# Fitting a nanobody to a charged cupin surface

How do you bind a surface that mixes charged side chains, exposed backbone and hydrophobic patches? Polar groups that give up water need new partners, while nonpolar groups need a close fit. That is the problem posed by this loop-rich site on a cupin domain-containing protein from Burkholderiales.

Here is the target: MPRSQVGMACALYVRDATDCFSDPFAVSFSSDDPWEKRMEHPLPDAPQRFVISHDAETDFKTGGLRDYSAYRDLGVAAATNGLVKAHVIRMIAPFRPELSVRHHHNVQFQWVYCLKGWFETDFEGIGRQRLVAGSCWVQPPGIRHTVVGWSDDCELLEILMPAEHETINDR

And here is our starting binder, a 115-residue nanobody: EVQLVESGGGLVQAGESLRLSCAASGSLSNILSTGWYRQPPGKQREGVAAILPNGSAYYAESVKGRFAISKANAKNTVYLQMNSLRPEDTAVYYCKVSQGSNSYWGQGTQVTVSS

Co-folded model of the target and the binder:
């Protein structure tokens, strides 16, 4: 049902995509211009849809595989036909070391922005890193990592490509 | 929108028990979790326990096996049974409710465990 997705819409600022050069007045060139070829951005095979998501009490879900967190889907996966997934994650239970399993994701892109509190992860080859409110990181594809802590008010925005992916536990 | 009142704190000797209560009022739909947090003297606040609407309970490692969280839905009250108390359990204990994007906190109740 198309209307079943309305309650999962969120408010996300979307920047105009016409700013594709370092120069803010990006211009059109002839078809043989190297700059024109670099400015071409293939559109998705299927049309994407406009979506808004507003924060509402009923949008967060619990009871999944990660009992210590709740997720608010932002409607981005549906609107982009699976190209991008975005959600807000709230930590709703205390951190426990046994909940933290080293793992990796089979994604092309993963970006995490800390909205509130702090969140800490150990990345293989990099070490322990902490996000605080206003900070973000990009997790390279396949990087092995282990969550090692979070604050009592931790909220994260997470964006992934593609929307469907696997989390693979490591030893 | 959610008001929380903690009670049941006090001074006890090591090895004794206390039961904390957190009575909730106000708009109580769509609760994601209710939990207990504590702030030991001179330290940052830390999580102790949480209970989800389906009754699932979660504990910090330092209290697992000694503390038990439970709820009485008819009273809108969550309890923390604290057994085998130790001096390091001395803290102000806070009740927290997670509801949608909001967190609500009680004023706290002091628990002091003497050796």
């Amino acid at each position: 049902m198309p209307r079943s997705q309305v309650g999962m819409a969120c408010a996300l600022y979307v920047r105009d995509a016409t700013d594709c050069f370092s120069d803010p007045f990006a211009v059109s060139f002839s078809s043989d211009d190297p700059w024109e070829k670099r400015m071409e951005h293939p559109l998705p095979d299927a049309p994407q849809r406009f979506v808004i998501s507003h924060d509402a009490e009923t949008d967060f879900k619990t009871g999944g595989l990660r009992d210590y967190s709740a997720y608010r889907d932002l409607g981005v996966a549906a609107a982009t036909n699976g190209l991008v997934k975005a959600h807000v994650i709230r930590m709703i239970a205390p951190f426990r070391p046994e909940l933290s399993v080293r793992h990796h994701h089979n994604v092309q892109f993963q970006w995490v922005y800390c909205l509130k509190g702090w969140f800490e992860t150990d990345f293989e080859g990099i070490g322990r890193q902490r996000l605080v409110a206003g900070s973000c990181w990009v997790q390279p594809p396949g990087i092995r990592h282990t969550v090692v802590g979070w604050s009592d008010d931790c909220e994260l925005l997470e964006i992934l490509m593609p929307a469907e992916h696997e989390t693979i536990n490591d030893r | 929108e959610v008001q929380l009142v903690e009670s049941g704190g006090g001074l006890v000797q090591a090895g004794e028990s206390l039961r904390l209560s957190c009575a909730a009022s106000g708009s109580l739909s769509n609760i994601l979790s209710t939990g207990w947090y504590r702030q030991p003297p001179g330290k940052q606040r830390e999580g102790v326990a949480a209970i989800l609407p389906n009754g699932s309970a979660y504990y910090a490692e330092s209290v697992k096996g000694r503390f038990a969280i439970s709820k009485a839905n008819a009273k809108n009250t969550v309890y923390l049974q604290m057994n085998s108390l130790r001096p390091e359990d001395t803290a102000v204990y806070y009740c927290k409710v997670s509801q949608g994007s909001n967190s609500y906190w009680g004023q706290g109740t002091q628990v002091t465990v003497s050796s």

Residues are numbered sequentially along each chain, without an antibody numbering scheme. Every structure and effect we discuss is computed, and none has been confirmed by experiment. Each trial changes the working design, the best binder up to that point.

## Trial 1: S101N/N102D

The binder is changed by S101N/N102D, and what follows for predicted binding is severe impairment. In CDR3, Ser101 hydrogen-bonds to the target's Asp55, and the backbone of Asn102 to the target's Arg90. The variant has no reliable placement, so we cannot trace new contacts or divide the blame. We keep the starting design.

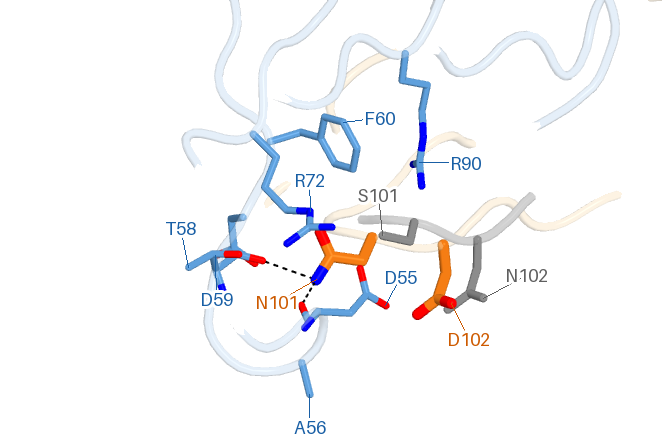
S101N/N102D near the target's Asp55 and Arg90, with old side chains gray, new ones orange and target residues blue. Each close-up shows one of several predicted models, with close polar atoms joined by dashes; a bond that most other predictions lack is treated as absent in the text.

## Trial 2: S98F

The expected effect of S98F on affinity is beneficial. Ser98, in CDR3, only grazes the target's Arg90 and Ile92, whereas phenylalanine packs against Ile92. The ring probably covers hydrophobic surface that the small, polar serine leaves open. Phe98 enters the working design.

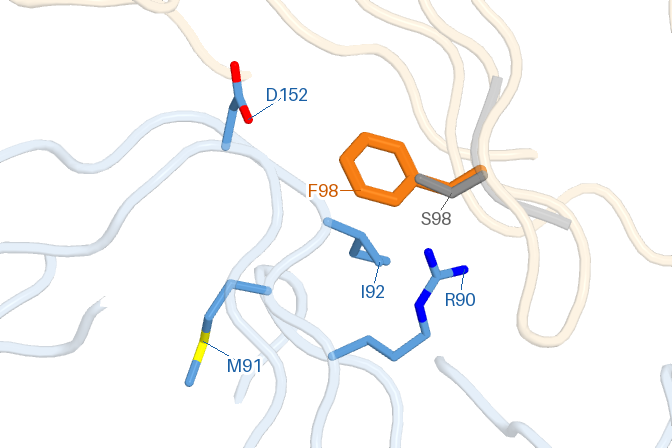
S98F beside the target's Arg90, Met91 and Ile92.

## Trial 3: S103Q

For the S103Q variant, predicted affinity declines sharply. Ser103 in CDR3 hydrogen-bonds to the target's Arg90, and with glutamine no convincing complex emerges. Glutamine can also accept a hydrogen bond, but its longer reach may misplace the accepting oxygen. Serine stays.

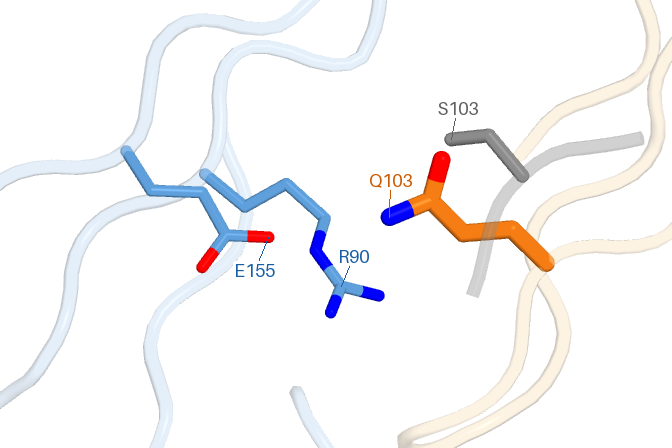
S103Q with the target's Arg90 and Glu155.

## Trial 4: Y58V/N102M

Next comes Y58V/N102M, which greatly impairs modelled binding. In the working design, CDR2's Tyr58 hydrogen-bonds to the target's Asp67 and lies against Asp67, Ala93 and Arg96. Valine has neither its hydroxyl nor its broad face, while methionine might disturb the backbone bond from binder position 102 to the target's Arg90. Either could explain the uncertain docking, and we keep neither.

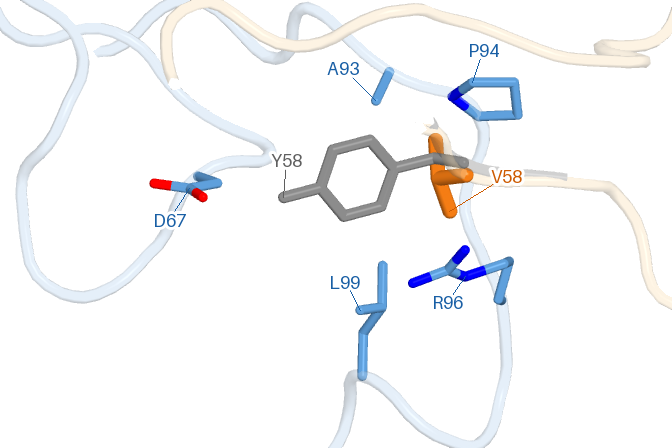
Y58V, overlaid on the earlier design's pose, near the target's Asp67, Ala93 and Arg96.

## Trial 5: S101N

The computed effect of S101N alone is strongly detrimental to affinity. Again the binder finds no dependable position. Serine's short hydroxyl may suit the target's Asp55 in a way the larger amide cannot. This substitution could therefore account for the first trial by itself, leaving N102D unjudged. We retain Ser101.

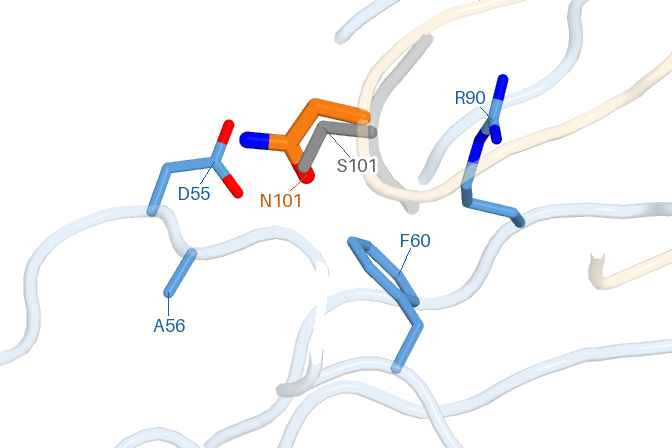
S101N, superimposed on the earlier design's pose, with the target's Asp55, Phe60 and Arg90.

## Trial 6: S56T

For the S56T variant, expected affinity holds about steady. Neither serine nor threonine at this CDR2 position keeps a consistent contact with the target, so the added methyl presumably has little to gain or disrupt. The working design is unchanged.

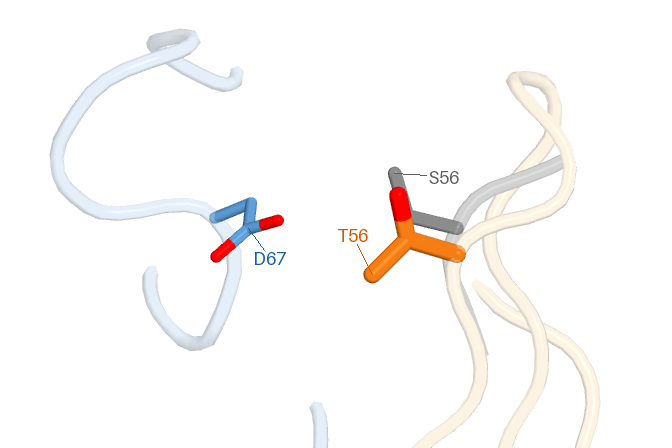
S56T and the target's Asp67.

## Trial 7: L52K/S101Q

With L52K/S101Q, the prediction is a major impairment of binding. CDR2's Leu52 rests against the target's Asp67, so lysine might seem a natural partner. But Ser101, which bonds to the target's Asp55, is enlarged at the same time. The variant cannot be placed reliably, and we set it aside without learning what lysine alone would do.

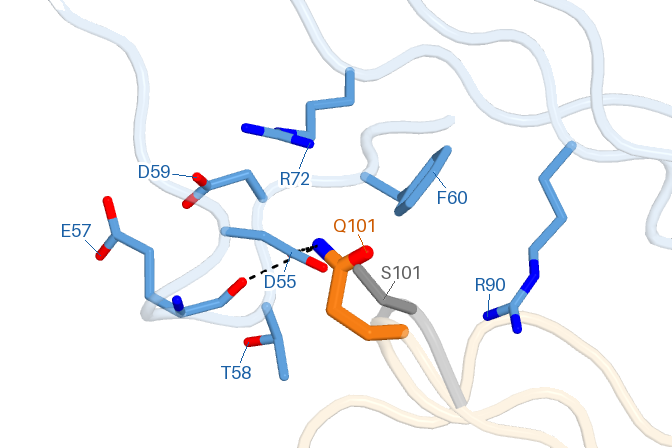
S101Q among the target's Asp55, Glu57, Phe60 and Arg90.

## Trial 8: L32I

The modelled effect of L32I on affinity is highly detrimental. Leu32 in CDR1 nestles against the target's Phe60, Ala70 and Ile92, and its isomer yields no well-defined complex. Isoleucine is similarly hydrophobic but branches closer to the backbone, which suggests that shape matters here. Leucine remains.

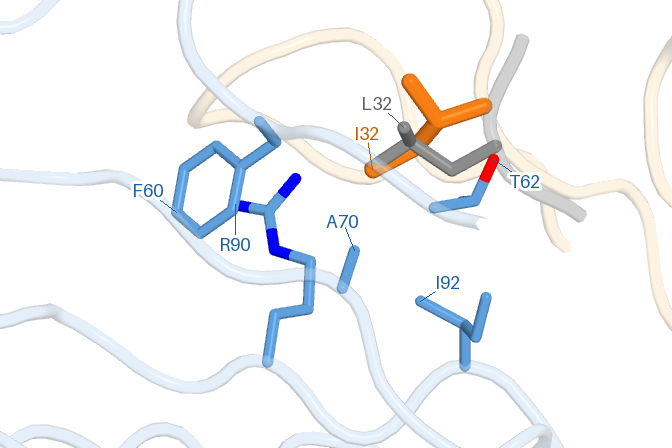
L32I facing the target's Phe60, Ala70 and Ile92.

## Trial 9: N30D/L52W

For N30D/L52W, computed affinity falls steeply. Asn30 in CDR1 touches the target's Glu57, so aspartate could bring like charges together. Tryptophan could also crowd the spot where the binder's Leu52 meets the target's Asp67. With no trustworthy structure and two simultaneous changes, both explanations remain guesses. Neither substitution goes forward.

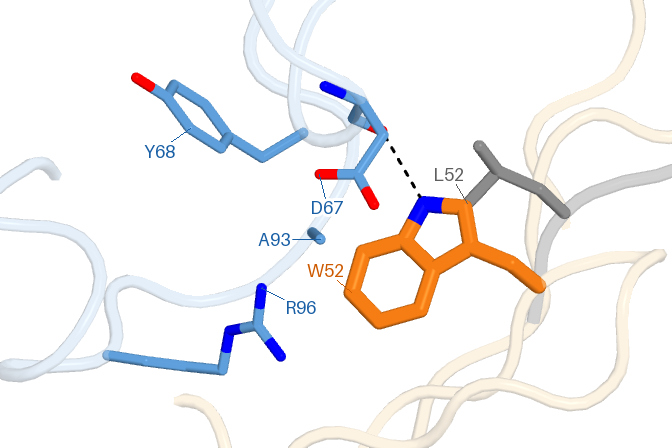
L52W near the target's Asp67, Tyr68 and Ala93.

## Trial 10: G100H

Changing the binder by G100H brings a large predicted impairment. Gly100 in CDR3 hydrogen-bonds through its backbone to the target's Arg90, and the histidine variant has no settled binding mode. Glycine permits close approaches and unusual backbone angles, either of which a side chain might prevent. We keep glycine.

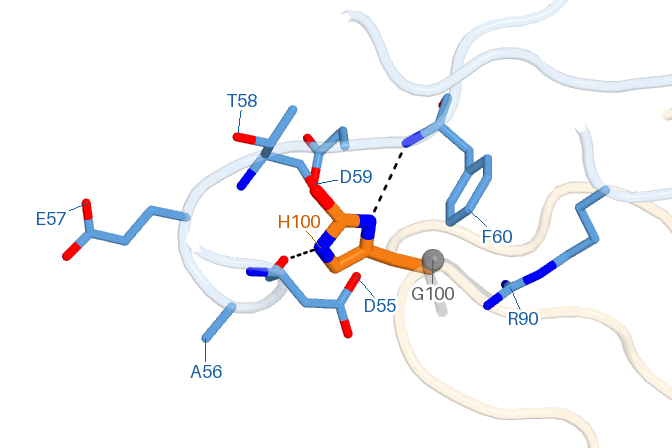
G100H with the target's Asp55, Glu57, Phe60 and Arg90.

## Trial 11: Y58W/F98W

The effect of Y58W/F98W on predicted affinity is beneficial. The binder's Trp58 gives up tyrosine's contact with the target's Asp67, hydrogen bond included, but keeps Ala93 and Arg96 and adds Pro94. The binder's Trp98 still covers the target's Ile92, extends to Ala93 and hydrogen-bonds to the backbone of Met91. Indole offers both a wider face and an NH donor, which plausibly suits hydrophobic side chains beside exposed backbone.

The surroundings shift too. On the binder, Tyr37 now meets the target's Pro94, and Pro53 meets Thr62 and Ile92. The binder's Leu32 loses the target's Phe60 and Ala70, and Ala50 loses Ala93. We cannot credit either tryptophan separately, and both join the working design.

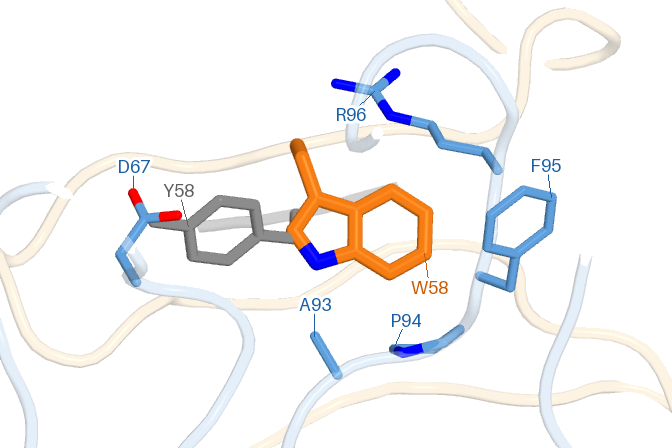
Y58W alongside the target's Asp67, Ala93, Pro94 and Arg96.

## Trial 12: K96T/S101F

For the K96T/S101F variant, modelled affinity drops substantially. CDR3's Lys96 hydrogen-bonds to the backbone of the target's Asp152, probably beyond threonine's reach. Ser101 now only brushes the target's Asp55, Glu57, Phe60, Arg90 and Glu155, a largely charged neighbourhood that may not accommodate phenylalanine. The complex is too uncertain to separate these possibilities, and the pair is dropped.

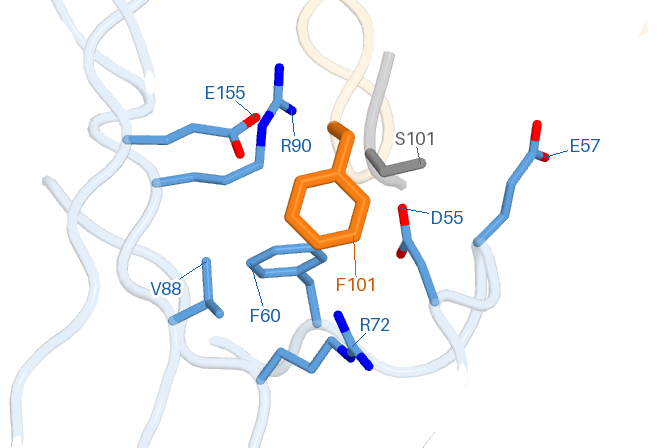
S101F, placed on the earlier design's pose, amid the target's Asp55, Glu57, Phe60, Arg90 and Glu155.

## Trial 13: Y59R

The binder is changed by Y59R, with essentially no net effect on computed binding. Tyr59 in CDR2 makes glancing contact with the target's Arg96, and arginine is just as marginal against the target's Glu98. The binder's Trp58 gains a hydrogen bond to that glutamate, but the contacts do not explain why no benefit follows. Tyrosine stays.

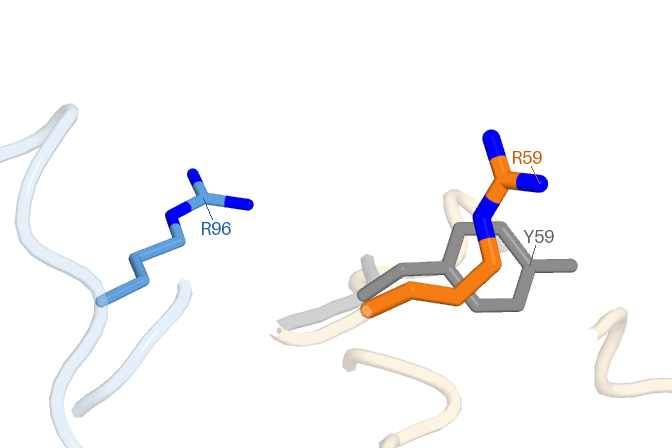
Y59R near the target's Arg96.

## Trial 14: S33R/G100R

The expected effect of S33R/G100R is a heavy loss of affinity. CDR1's Ser33 sits against the target's Ile92 and hydrogen-bonds to its backbone, while the binder's Gly100 bonds to the target's Arg90. No credible docking survives. Bulk could be the trouble at either position, consistent with G100H, and Arg100 may also repel Arg90. We discard the pair.

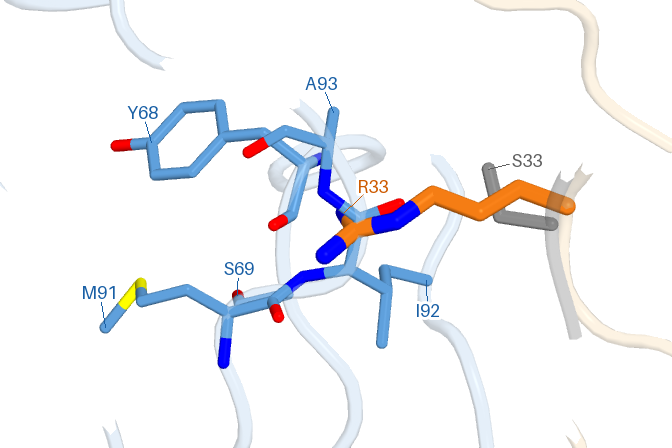
S33R, laid over the earlier design's pose, by the target's Tyr68, Met91, Ile92 and Ala93.

## Trial 15: S103I

For the S103I variant, predicted affinity declines markedly. The binder trades serine's hydrogen bond to the target's Arg90 for isoleucine packing on Asp153, and Asn102 loses its backbone bond to Arg90 as well. The binder's Trp98 gives up the target's Met91 and Ala93 for Arg90 and Asp153, while Leu32 regains Phe60. The new packing apparently cannot repay the lost hydrogen bonds. Taken with S103Q, this suggests a need for a small polar side chain, and we keep serine.

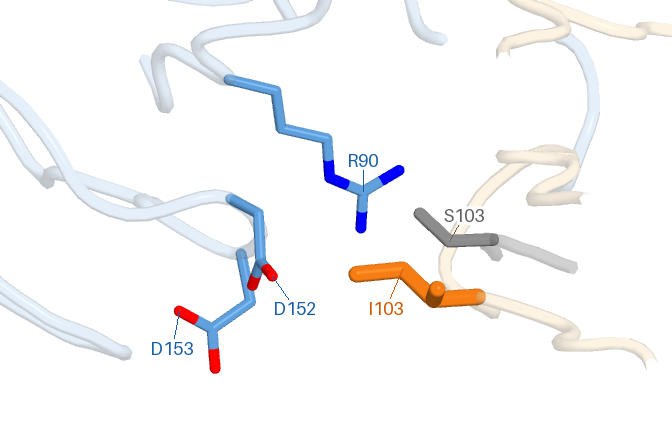
S103I with the target's Arg90, Asp152 and Asp153.

## What this target asks of a binder

The best design overall comes from trial 11 and differs from the start by Y58W/S98W. Its predicted binding is far better than the starting design's, though the modelled interface is only moderately certain.

Its sequence is: EVQLVESGGGLVQAGESLRLSCAASGSLSNILSTGWYRQPPGKQREGVAAILPNGSAWYAESVKGRFAISKANAKNTVYLQMNSLRPEDTAVYYCKVWQGSNSYWGQGTQVTVSS

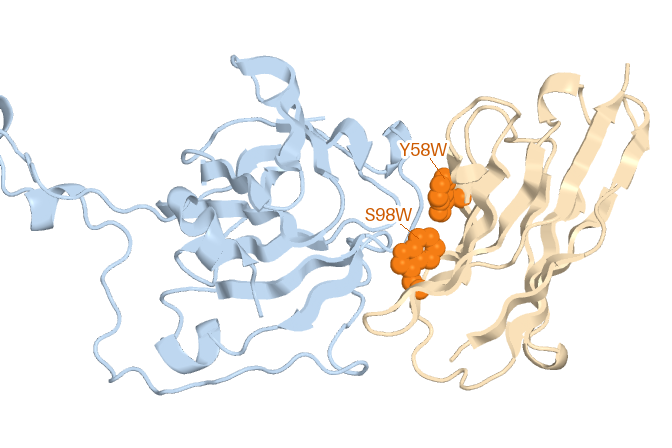
The final complex, with the target pale blue, the binder pale orange and side chains that differ from the start as orange spheres.

The predictions favor broad aromatic side chains along the target's stretch from Met91 to Arg96. Binder position 98 benefits from a ring against Ile92, and tryptophans at 58 and 98 do best as a pair. Nearby, they favor keeping the binder's Leu32 and Ser33 against that same isoleucine.

Around the target's Arg90 and Asp55, they favor a compact CDR3 with Gly100, Ser101 and Ser103, and an undisturbed backbone at 102. At the target's Asp152, the model retains the binder's Arg45 salt bridge, Lys96 hydrogen bond and packing from Tyr37 and Trp105, although none is tested alone. Binder positions 56 and 59 appear indifferent to the substitutions tried.

Above all, the predictions argue against enlarging binder residues 100, 101 and 103, or assuming that isoleucine can stand in for leucine at 32. They favor adding bulk where hydrophobic surface lies uncovered, and keeping side chains small where close hydrogen bonds already hold the loop.